The target is a peptidase inhibitor family I36 protein from Streptomyces, and the sequence shown may be only one domain of it. The binder is an antibody Fv, made of a VH and a VL chain. Residues are numbered sequentially along each chain as shown.

Target: MTSIKIRTFAVALATIGATTLTASSAQAAQQGYDCDTGYVCFYSGPNGTGTRCAWLVDDPDWQGGNIQCNAFSVPRSIYNMGVAGYPDHIAYYQETDYVNRKGCTAPGQYGNLAGTYSIRSHKWHRSC

Starting design: VH: EVQLQQSGAELVKPGASVKLSCTASGFTITDAFMHWVKQRPEQGLEWIGRIYPRSGYTKYDPKFQGKATITADTSSNSAYLQLSSLTSEDTAVYYCSREIRPEPLGYWGQGTLVTVSA VL: DIQMTQSPSSLSASLGGKVTITCKASQDIDLFLAWYQHKPGKGPRLLIHYADLLAPGIPSRFSGSGSGRDYSFSISNLEPEDIATYYCLQHDNGSTFGGGTKLEIK

This is the structural model for those sequences.
Amino acid sequence: MTSIKIRTFAVALATIGATTLTASSAQAAQQGYDCDTGYVCFYSGPNGTGTRCAWLVDDPDWQGGNIQCNAFSVPRSIYNMGVAGYPDHIAYYQETDYVNRKGCTAPGQYGNLAGTYSIRSHKWHRSC
Amino acid sequence: EVQLQQSGAELVKPGASVKLSCTASGFTITDAFMHWVKQRPEQGLEWIGRIYPRSGYTKYDPKFQGKATITADTSSNSAYLQLSSLTSEDTAVYYCSREIRPEPLGYWGQGTLVTVSA
Amino acid sequence: DIQMTQSPSSLSASLGGKVTITCKASQDIDLFLAWYQHKPGKGPRLLIHYADLLAPGIPSRFSGSGSGRDYSFSISNLEPEDIATYYCLQHDNGSTFGGGTKLEIK
Repeated sequence: MTSIKIRTFAVALATIGATTLTASSAQAAQQGYDCDTGYVCFYSGPNGTGTRCAWLVDDPDWQGGNIQCNAFSVPRSIYNMGVAGYPDHIAYYQETDYVNRKGCTAPGQYGNLAGTYSIRSHKWHRSC
Repeated sequence: EVQLQQSGAELVKPGASVKLSCTASGFTITDAFMHWVKQRPEQGLEWIGRIYPRSGYTKYDPKFQGKATITADTSSNSAYLQLSSLTSEDTAVYYCSREIRPEPLGYWGQGTLVTVSA
Repeated sequence: DIQMTQSPSSLSASLGGKVTITCKASQDIDLFLAWYQHKPGKGPRLLIHYADLLAPGIPSRFSGSGSGRDYSFSISNLEPEDIATYYCLQHDNGSTFGGGTKLEIK
């Protein structure tokens, strides 16, 4: 069985206005992104703007608990600062428990997301 | 230096409840998942569940749903395991463990012995 | 829920030799597989994570491999300190230990 991640999500996500760049941390900061080393950061606005939510680990349900990150569901940008170790790729999913993968970023990548889908979970992987 | 200090041994009666603690130092538990694992004498390791203290989200092995309750207190940097309706099958050593990337359950407490005896 | 079948349940081998332990998952766990060493009176020790990555401080005579549902763990150049029980752990979503393999060195 071929991976749903390869066939379905990559085509839809990559062609629906998602824009990601791989650059140095200095270039990301000049573009408005702020994310600490080791974290993945999602932003409610484009270009690293709005509310920032940051994680060191997986999150099986963004809507769980009482922290600020359960207050938004449609992120508009991402910065993967998961450098210095494996796993360092971030997959993000529309449903809880890592179901319905919408996209994936390599370490150092940042950029805008399409803004047309909600995200409920994310998980660190060795590759996209 | 990372440490996970678990509470002391417990001797309890069947039907009672017990609450075990795991206090972290050298890191903040909101950066991690905190896990609980059971080890019965001459038996293997069993994963009980985990908590993500940053959000309070928990996940349990189905065998422990209704038996175990995992909580965290970020102000004391501690995780807890409560076991209810104790029976002799609950006699075991209970470990807490930290998961923080890149290591799944990479650091472990010293274990807490719970003995359930009439 | 994901079940882990670990084989064999026990092993006996000679010093300096090599042993191999296997784990099979009930579904694809996409390399989310770790290996632990457990000795009496101590907490478990992480050896291998993400199928084939050595944990810090673990000697290279320990190795892991596999993908999908099928994973293997090997110890080469067996030493007396390797006497222990070994466990695989899936950590794809939630966690499940394998049944364990008790290693003795003759």

The site is mostly loops, with some strand edges. VH faces a stretch running from A54 to I67, rich in acidic residues (D58, D59, D61) and also holding L56, V57 and P60. VH CDR-H3 reaches toward G38, G85, P87 and W124. VL covers Y86, P87, K123, H125 and R126, and also meets D97 and Y98. Every structure and every verdict below comes from computation; no binding has been measured.

Each round makes one substitution in the working design, which changes only when a round improves on it.

Q: VH R101 sits in CDR-H3, near the middle of the interface. What happens with R101Y?

A: R101Y is expected to be a weaker binder, so the working design keeps arginine. The arginine side chain hydrogen-bonds to the backbone of target G38, G85 and P87 and packs against P87 and W124. Tyrosine actually gains neighbors, including L56, G82 and V83, and still hydrogen-bonds to the backbone of V83 and P87. More contacts do not mean a better prediction here; a likely reason is the loss of arginine's positive charge.

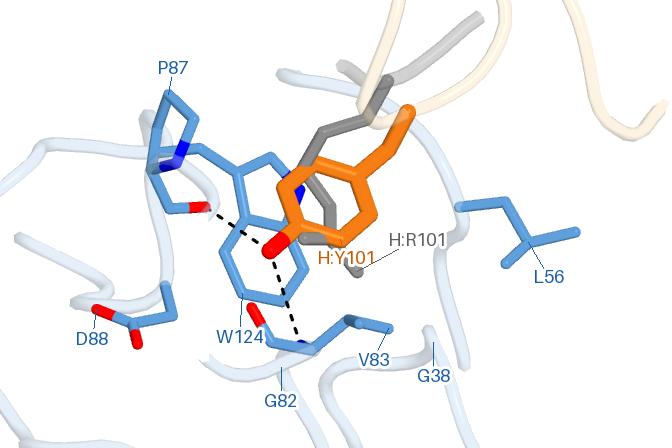
VH R101Y near target G38, L56, G82, V83, P87, D88 and W124, with the old side chain in gray, the new one in orange and the target's residues in blue. These views use one predicted model apiece and draw its polar contacts as dashes; the discussion ignores those that don't recur across predictions.

Q: VH D31 lies in CDR-H1. How does the working design respond to D31E, which keeps the charge but lengthens the side chain?

A: The substitution is predicted to be tolerated, with about the same result, and D31 stays. Aspartate packs against target L56; glutamate gives that up for marginal touches on Y39 and V57. The inference is that this contact matters little as long as the acid is kept.

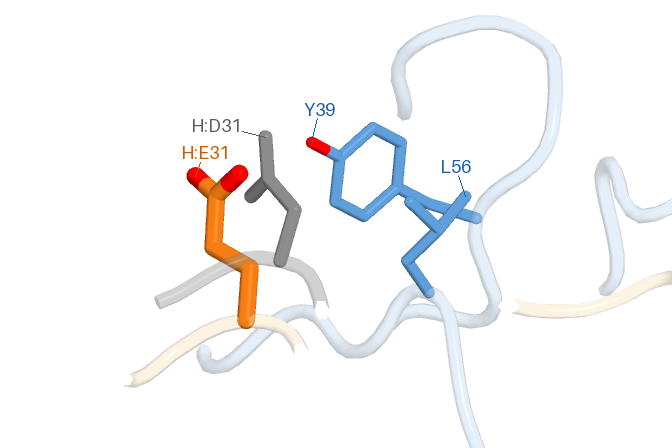
VH D31E beside target Y39 and L56.

Q: VL D52 is in CDR-L2. What does D52L do, replacing an acid with a greasy side chain?

A: The predicted effect is strongly negative, and D52 stays. Aspartate forms a salt bridge with target R126. Leucine cannot, and the model does not place it with any confidence. Losing the negative charge opposite an arginine is the probable cause.

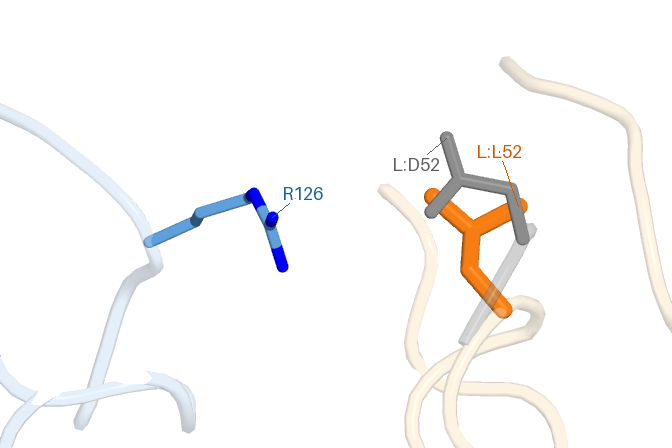
VL D52L beside target R126.

Q: VH R54, in CDR-H2, can be swapped for the other long basic residue. What does R54K change?

A: Very little: R54K is a predicted binder of about the same quality, and arginine remains. Both side chains hydrogen-bond to the backbone of target A54, while only arginine also packs against I67. The shared hydrogen bond and positive charge may be what counts.

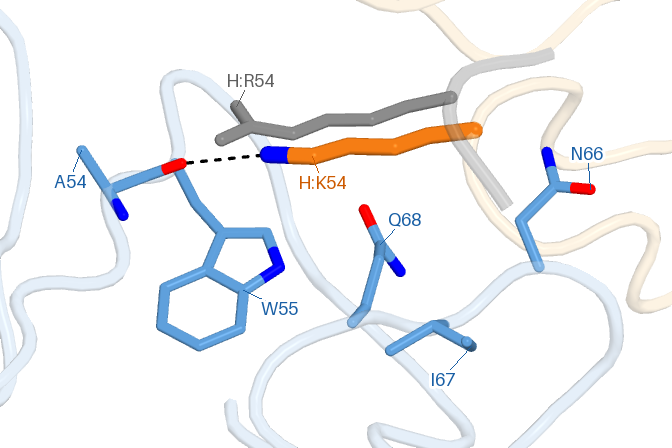
VH R54K near target A54, W55, N66, I67 and Q68.

Q: VL Y50 is in CDR-L2. What follows from Y50F, which removes only the hydroxyl?

A: Y50F is predicted to be tolerated, essentially level with the working design, which keeps tyrosine. Either residue packs against target P87 and R126, and either one's backbone hydrogen-bonds to R126. The aromatic ring seems to be the useful part of the side chain, and the hydroxyl dispensable.

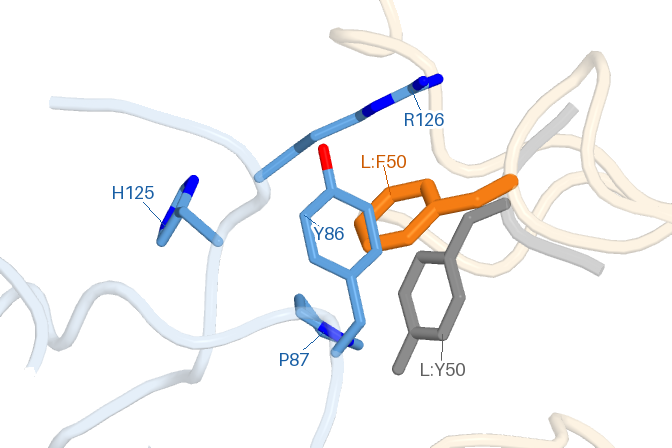
VL Y50F near target Y86, P87, H125 and R126.

Q: VH I100 is in CDR-H3, next to R101. What does I100T do, trading a hydrophobic side chain for a smaller polar one?

A: I100T is a better predicted binder, and it is carried forward. The contacts do not explain why: isoleucine only grazes target L56 and V57, and threonine only grazes V57. One possibility is that a greasy side chain with so little to pack against gains nothing by being there.

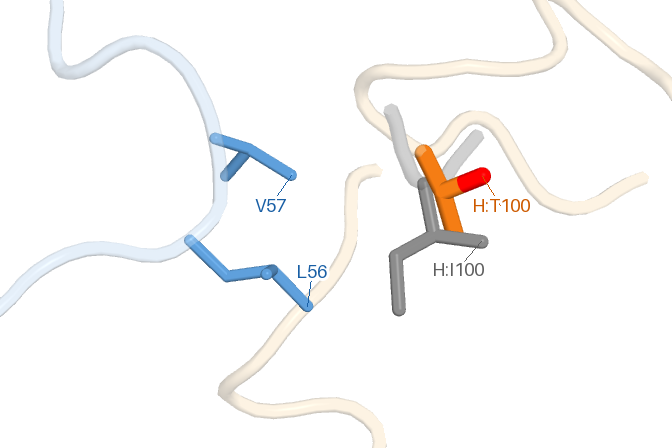
VH I100T beside target L56 and V57.

Q: VL N93 is in CDR-L3. With threonine now at VH 100, what does N93S do?

A: It is expected to be a weaker binder, so N93 stays. Asparagine hydrogen-bonds to target D97 and packs against Y98, whereas serine holds no steady contact. VH R50 gains a salt bridge with D97 in this model, yet the prediction still falls. Serine is probably too short to replace asparagine here.

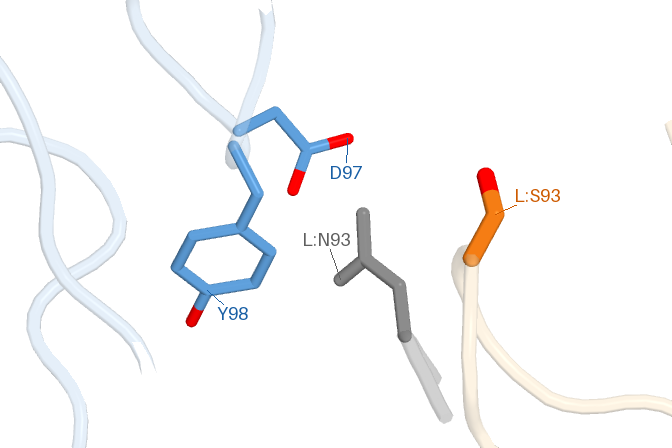
VL N93S beside target D97 and Y98.

Q: VH F33 is in CDR-H1. What does F33L do, keeping the side chain hydrophobic but losing the ring?

A: F33L is a poorer predicted binder, and phenylalanine is retained. F33 packs against target V57, D58 and P60; leucine keeps only P60. New salt bridges from VH R50 and K59 to D97 do not rescue the prediction, and VL N93 loses its contacts with D97 and Y98. The smaller, non-aromatic side chain likely covers too little of the loop.

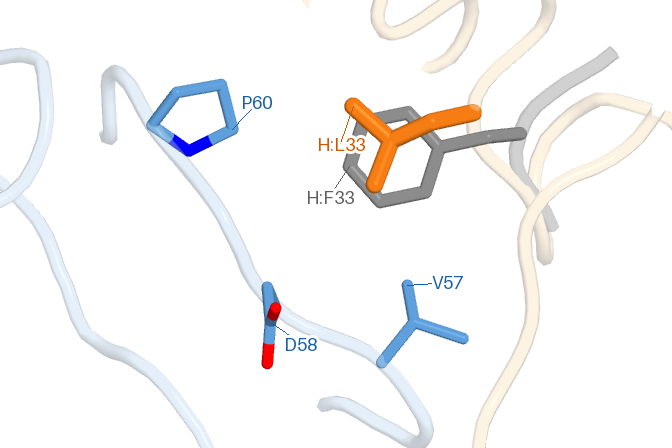
VH F33L near target V57, D58 and P60.

Q: VL D30 is in CDR-L1. What does D30N do, a change of similar size that removes the charge?

A: The substitution is predicted to be damaging, and D30 stays. Aspartate hydrogen-bonds to target H125, and asparagine makes no steady contact. The negative charge probably helps hold the histidine, since size barely changes.

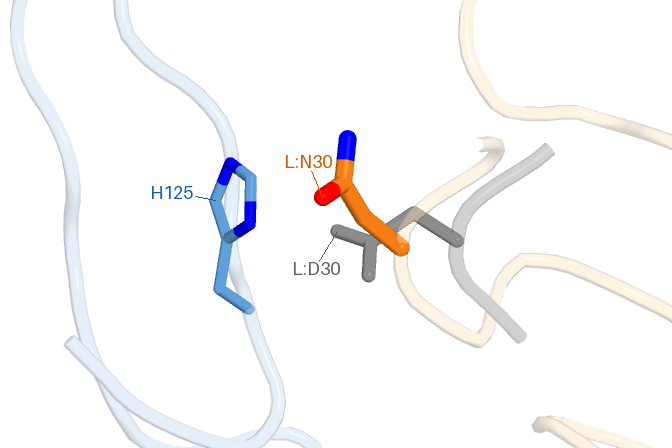
VL D30N beside target H125.

Q: VH P102 is in CDR-H3. What does P102D do, putting an acid where there was a proline?

A: The predicted effect is positive, and D102 joins T100 in the working design. The direct contacts give no clear reason: proline just brushes target Y86, aspartate just brushes Y86 and P87, and nearby R101 even loses its hydrogen bond to the backbone of G38.

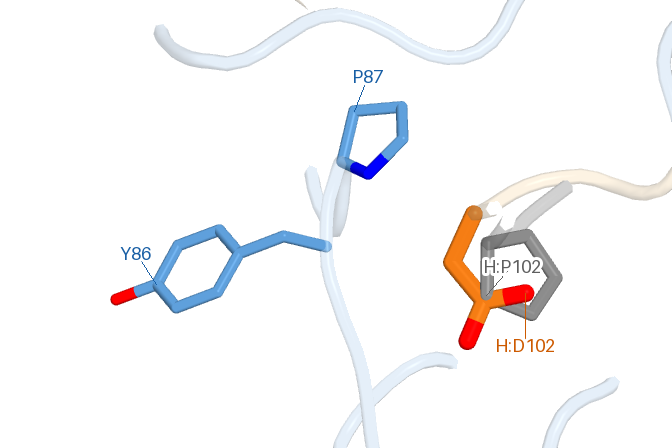
VH P102D beside target Y86 and P87.

Q: CDR-H3 has now changed on both sides of VH R101. What does R101Y do in this new setting?

A: R101Y is expected to be a much weaker binder, and arginine stays. Here R101 hydrogen-bonds to the backbone of target G82 and P87 and packs against G82, G85, P87 and W124. Tyrosine keeps only W124. Loss of the positive charge is again a plausible reason, this time with most of the contacts gone as well.

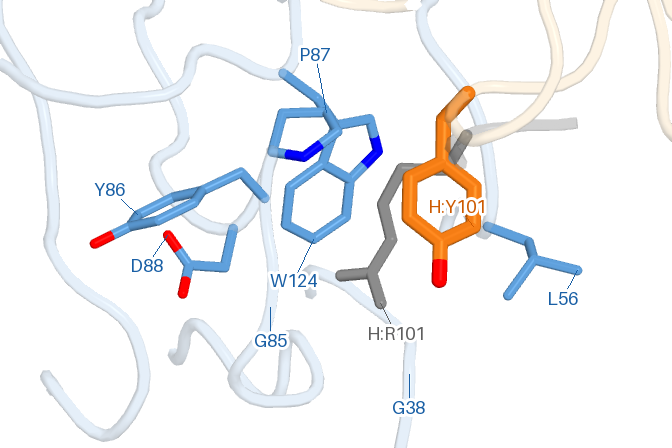
VH R101Y, in the updated design, near target G38, L56, G85, Y86, P87, D88 and W124.

Q: VL L53 is in CDR-L2. What does L53Y do, adding a large aromatic side chain?

A: L53Y comes out about even and is predicted to be tolerated; leucine stays. L53 packs against target Y86 and R126, while tyrosine keeps Y86 and loses R126. Packing on Y86 may be enough at this position.

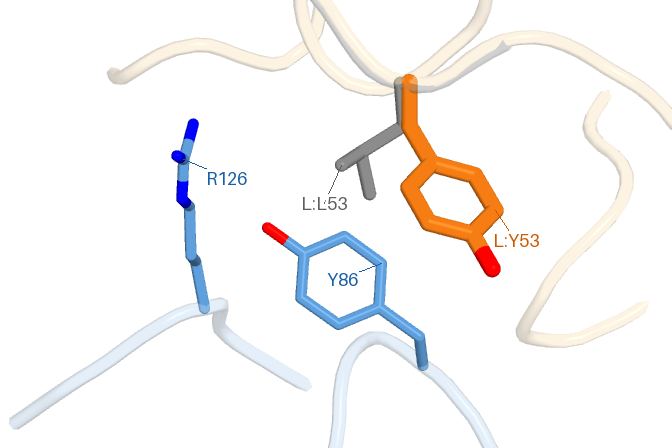
VL L53Y beside target Y86 and R126.

Q: VH T100 came in earlier in place of isoleucine. What does T100Y do?

A: T100Y is a poorer predicted binder, so threonine remains. Both side chains merely graze target V57, and a new salt bridge between VH K59 and D97 does not offset the drop. Tyrosine's bulk may be unwelcome where there is so little to pack against.

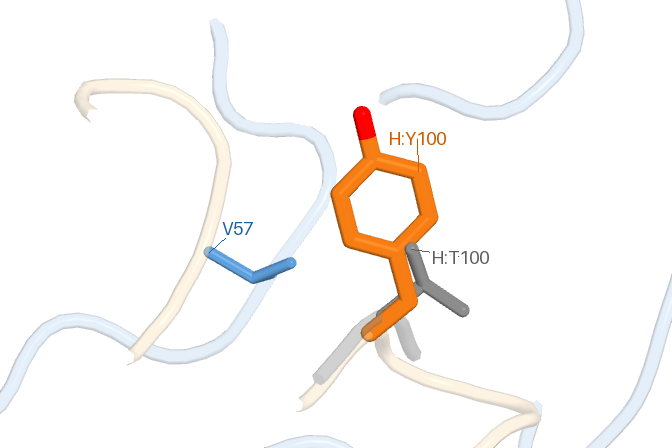
VH T100Y beside target V57.

Q: VH Y52 is in CDR-H2, facing the acidic loop. What does Y52H do, replacing one aromatic ring with a smaller, more polar one?

A: Y52H is expected to be a stronger binder and enters the working design. Tyrosine packs against target V57 and D59. Histidine packs against D59 and P60, and its side chain hydrogen-bonds to the backbone of D58. That added polar contact is a reasonable explanation. The K59 salt bridge with D97 also appears, but it accompanied weaker predictions in earlier rounds.

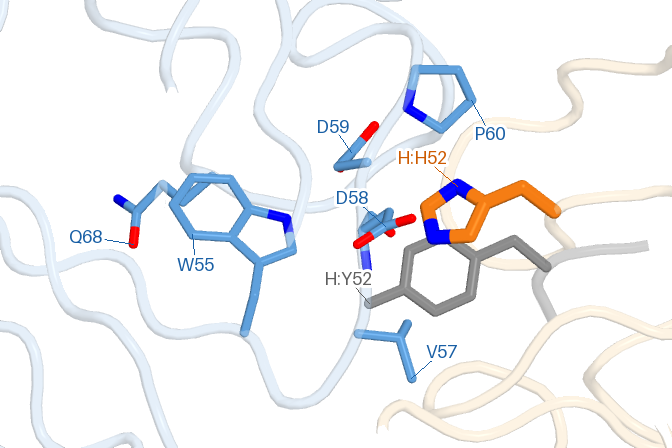
VH Y52H near target W55, V57, D58, D59, P60 and Q68.

Q: VL D92 is in CDR-L3. What does D92E do, lengthening the acid?

A: The outcome is neutral, and aspartate stays. In both versions the residue's backbone hydrogen-bonds to target K123. Because that bond does not come from the side chain, the extra length plausibly makes little difference.

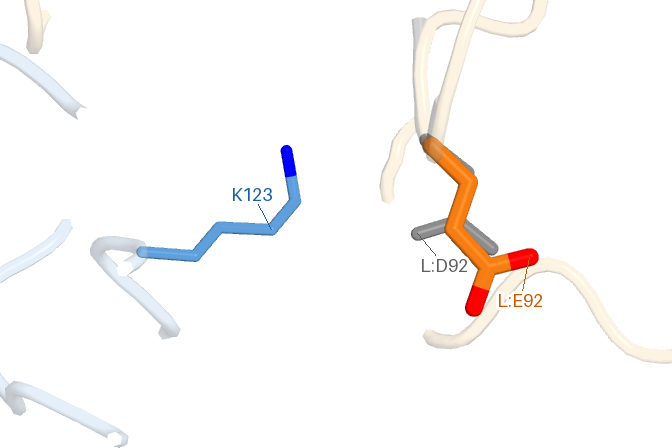
VL D92E beside target K123.

Q: VH Y57 is in CDR-H2. What does Y57H do?

A: Y57H is predicted to be tolerated, no better and no worse overall, and tyrosine stays. Y57 packs against target P60, D61 and D97. Histidine keeps P60 and hydrogen-bonds to D97, but VH K59 loses its salt bridge with D97. These gains and losses may roughly cancel.

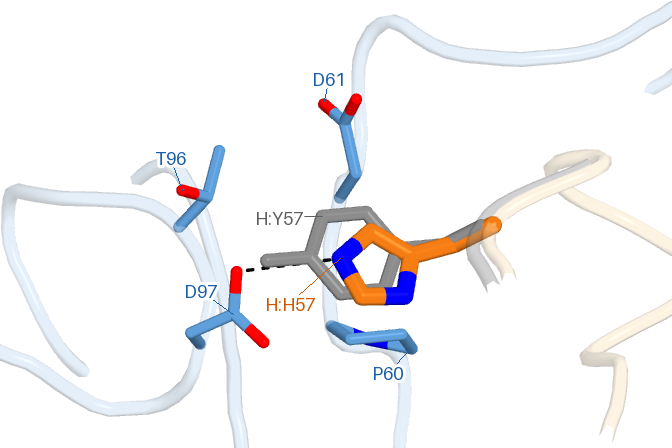
VH Y57H near target P60, D61, T96 and D97.

The best design overall is therefore the start plus VH I100T + P102D + Y52H. It is expected to be a far stronger binder than the starting design.

Final design: VH: EVQLQQSGAELVKPGASVKLSCTASGFTITDAFMHWVKQRPEQGLEWIGRIHPRSGYTKYDPKFQGKATITADTSSNSAYLQLSSLTSEDTAVYYCSRETRDEPLGYWGQGTLVTVSA VL: DIQMTQSPSSLSASLGGKVTITCKASQDIDLFLAWYQHKPGKGPRLLIHYADLLAPGIPSRFSGSGSGRDYSFSISNLEPEDIATYYCLQHDNGSTFGGGTKLEIK

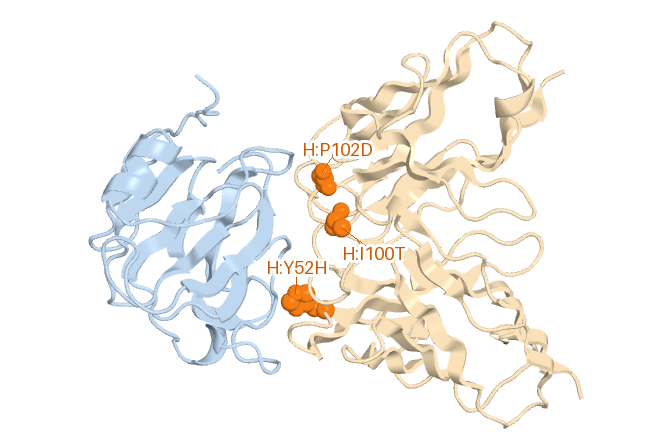
The whole final complex, with the target in pale blue, the binder in pale orange and the side chains that differ from the start as orange spheres.

Q: What does this target want from a binder?

A: The predictions favor charge and polarity matched to the site. VH 101 wants arginine, since tyrosine fails in both settings. VL 52 wants an acid facing target R126, and VL 30 favors aspartate over asparagine beside H125. VL 93 favors asparagine, which reaches D97 and Y98 where serine does not.

Aromatic rings suit some positions: phenylalanine at VH 33 against V57, D58 and P60, and either tyrosine or phenylalanine at VL 50. At VH 52, histidine is favored over tyrosine, probably for its hydrogen bond to the backbone of D58.

At VH 100, threonine is favored over both isoleucine and tyrosine, and at VH 102 aspartate over proline, though the contacts explain neither well. Other positions are forgiving of the changes tried: D or E at VH 31 and VL 92, R or K at VH 54, Y or H at VH 57, and L or Y at VL 53.

What to avoid is removing charge at VH 101, VL 52 or VL 30, shrinking VH F33 or VL N93, and counting contacts as proof. Several rounds gain contacts and are still predicted to bind less well.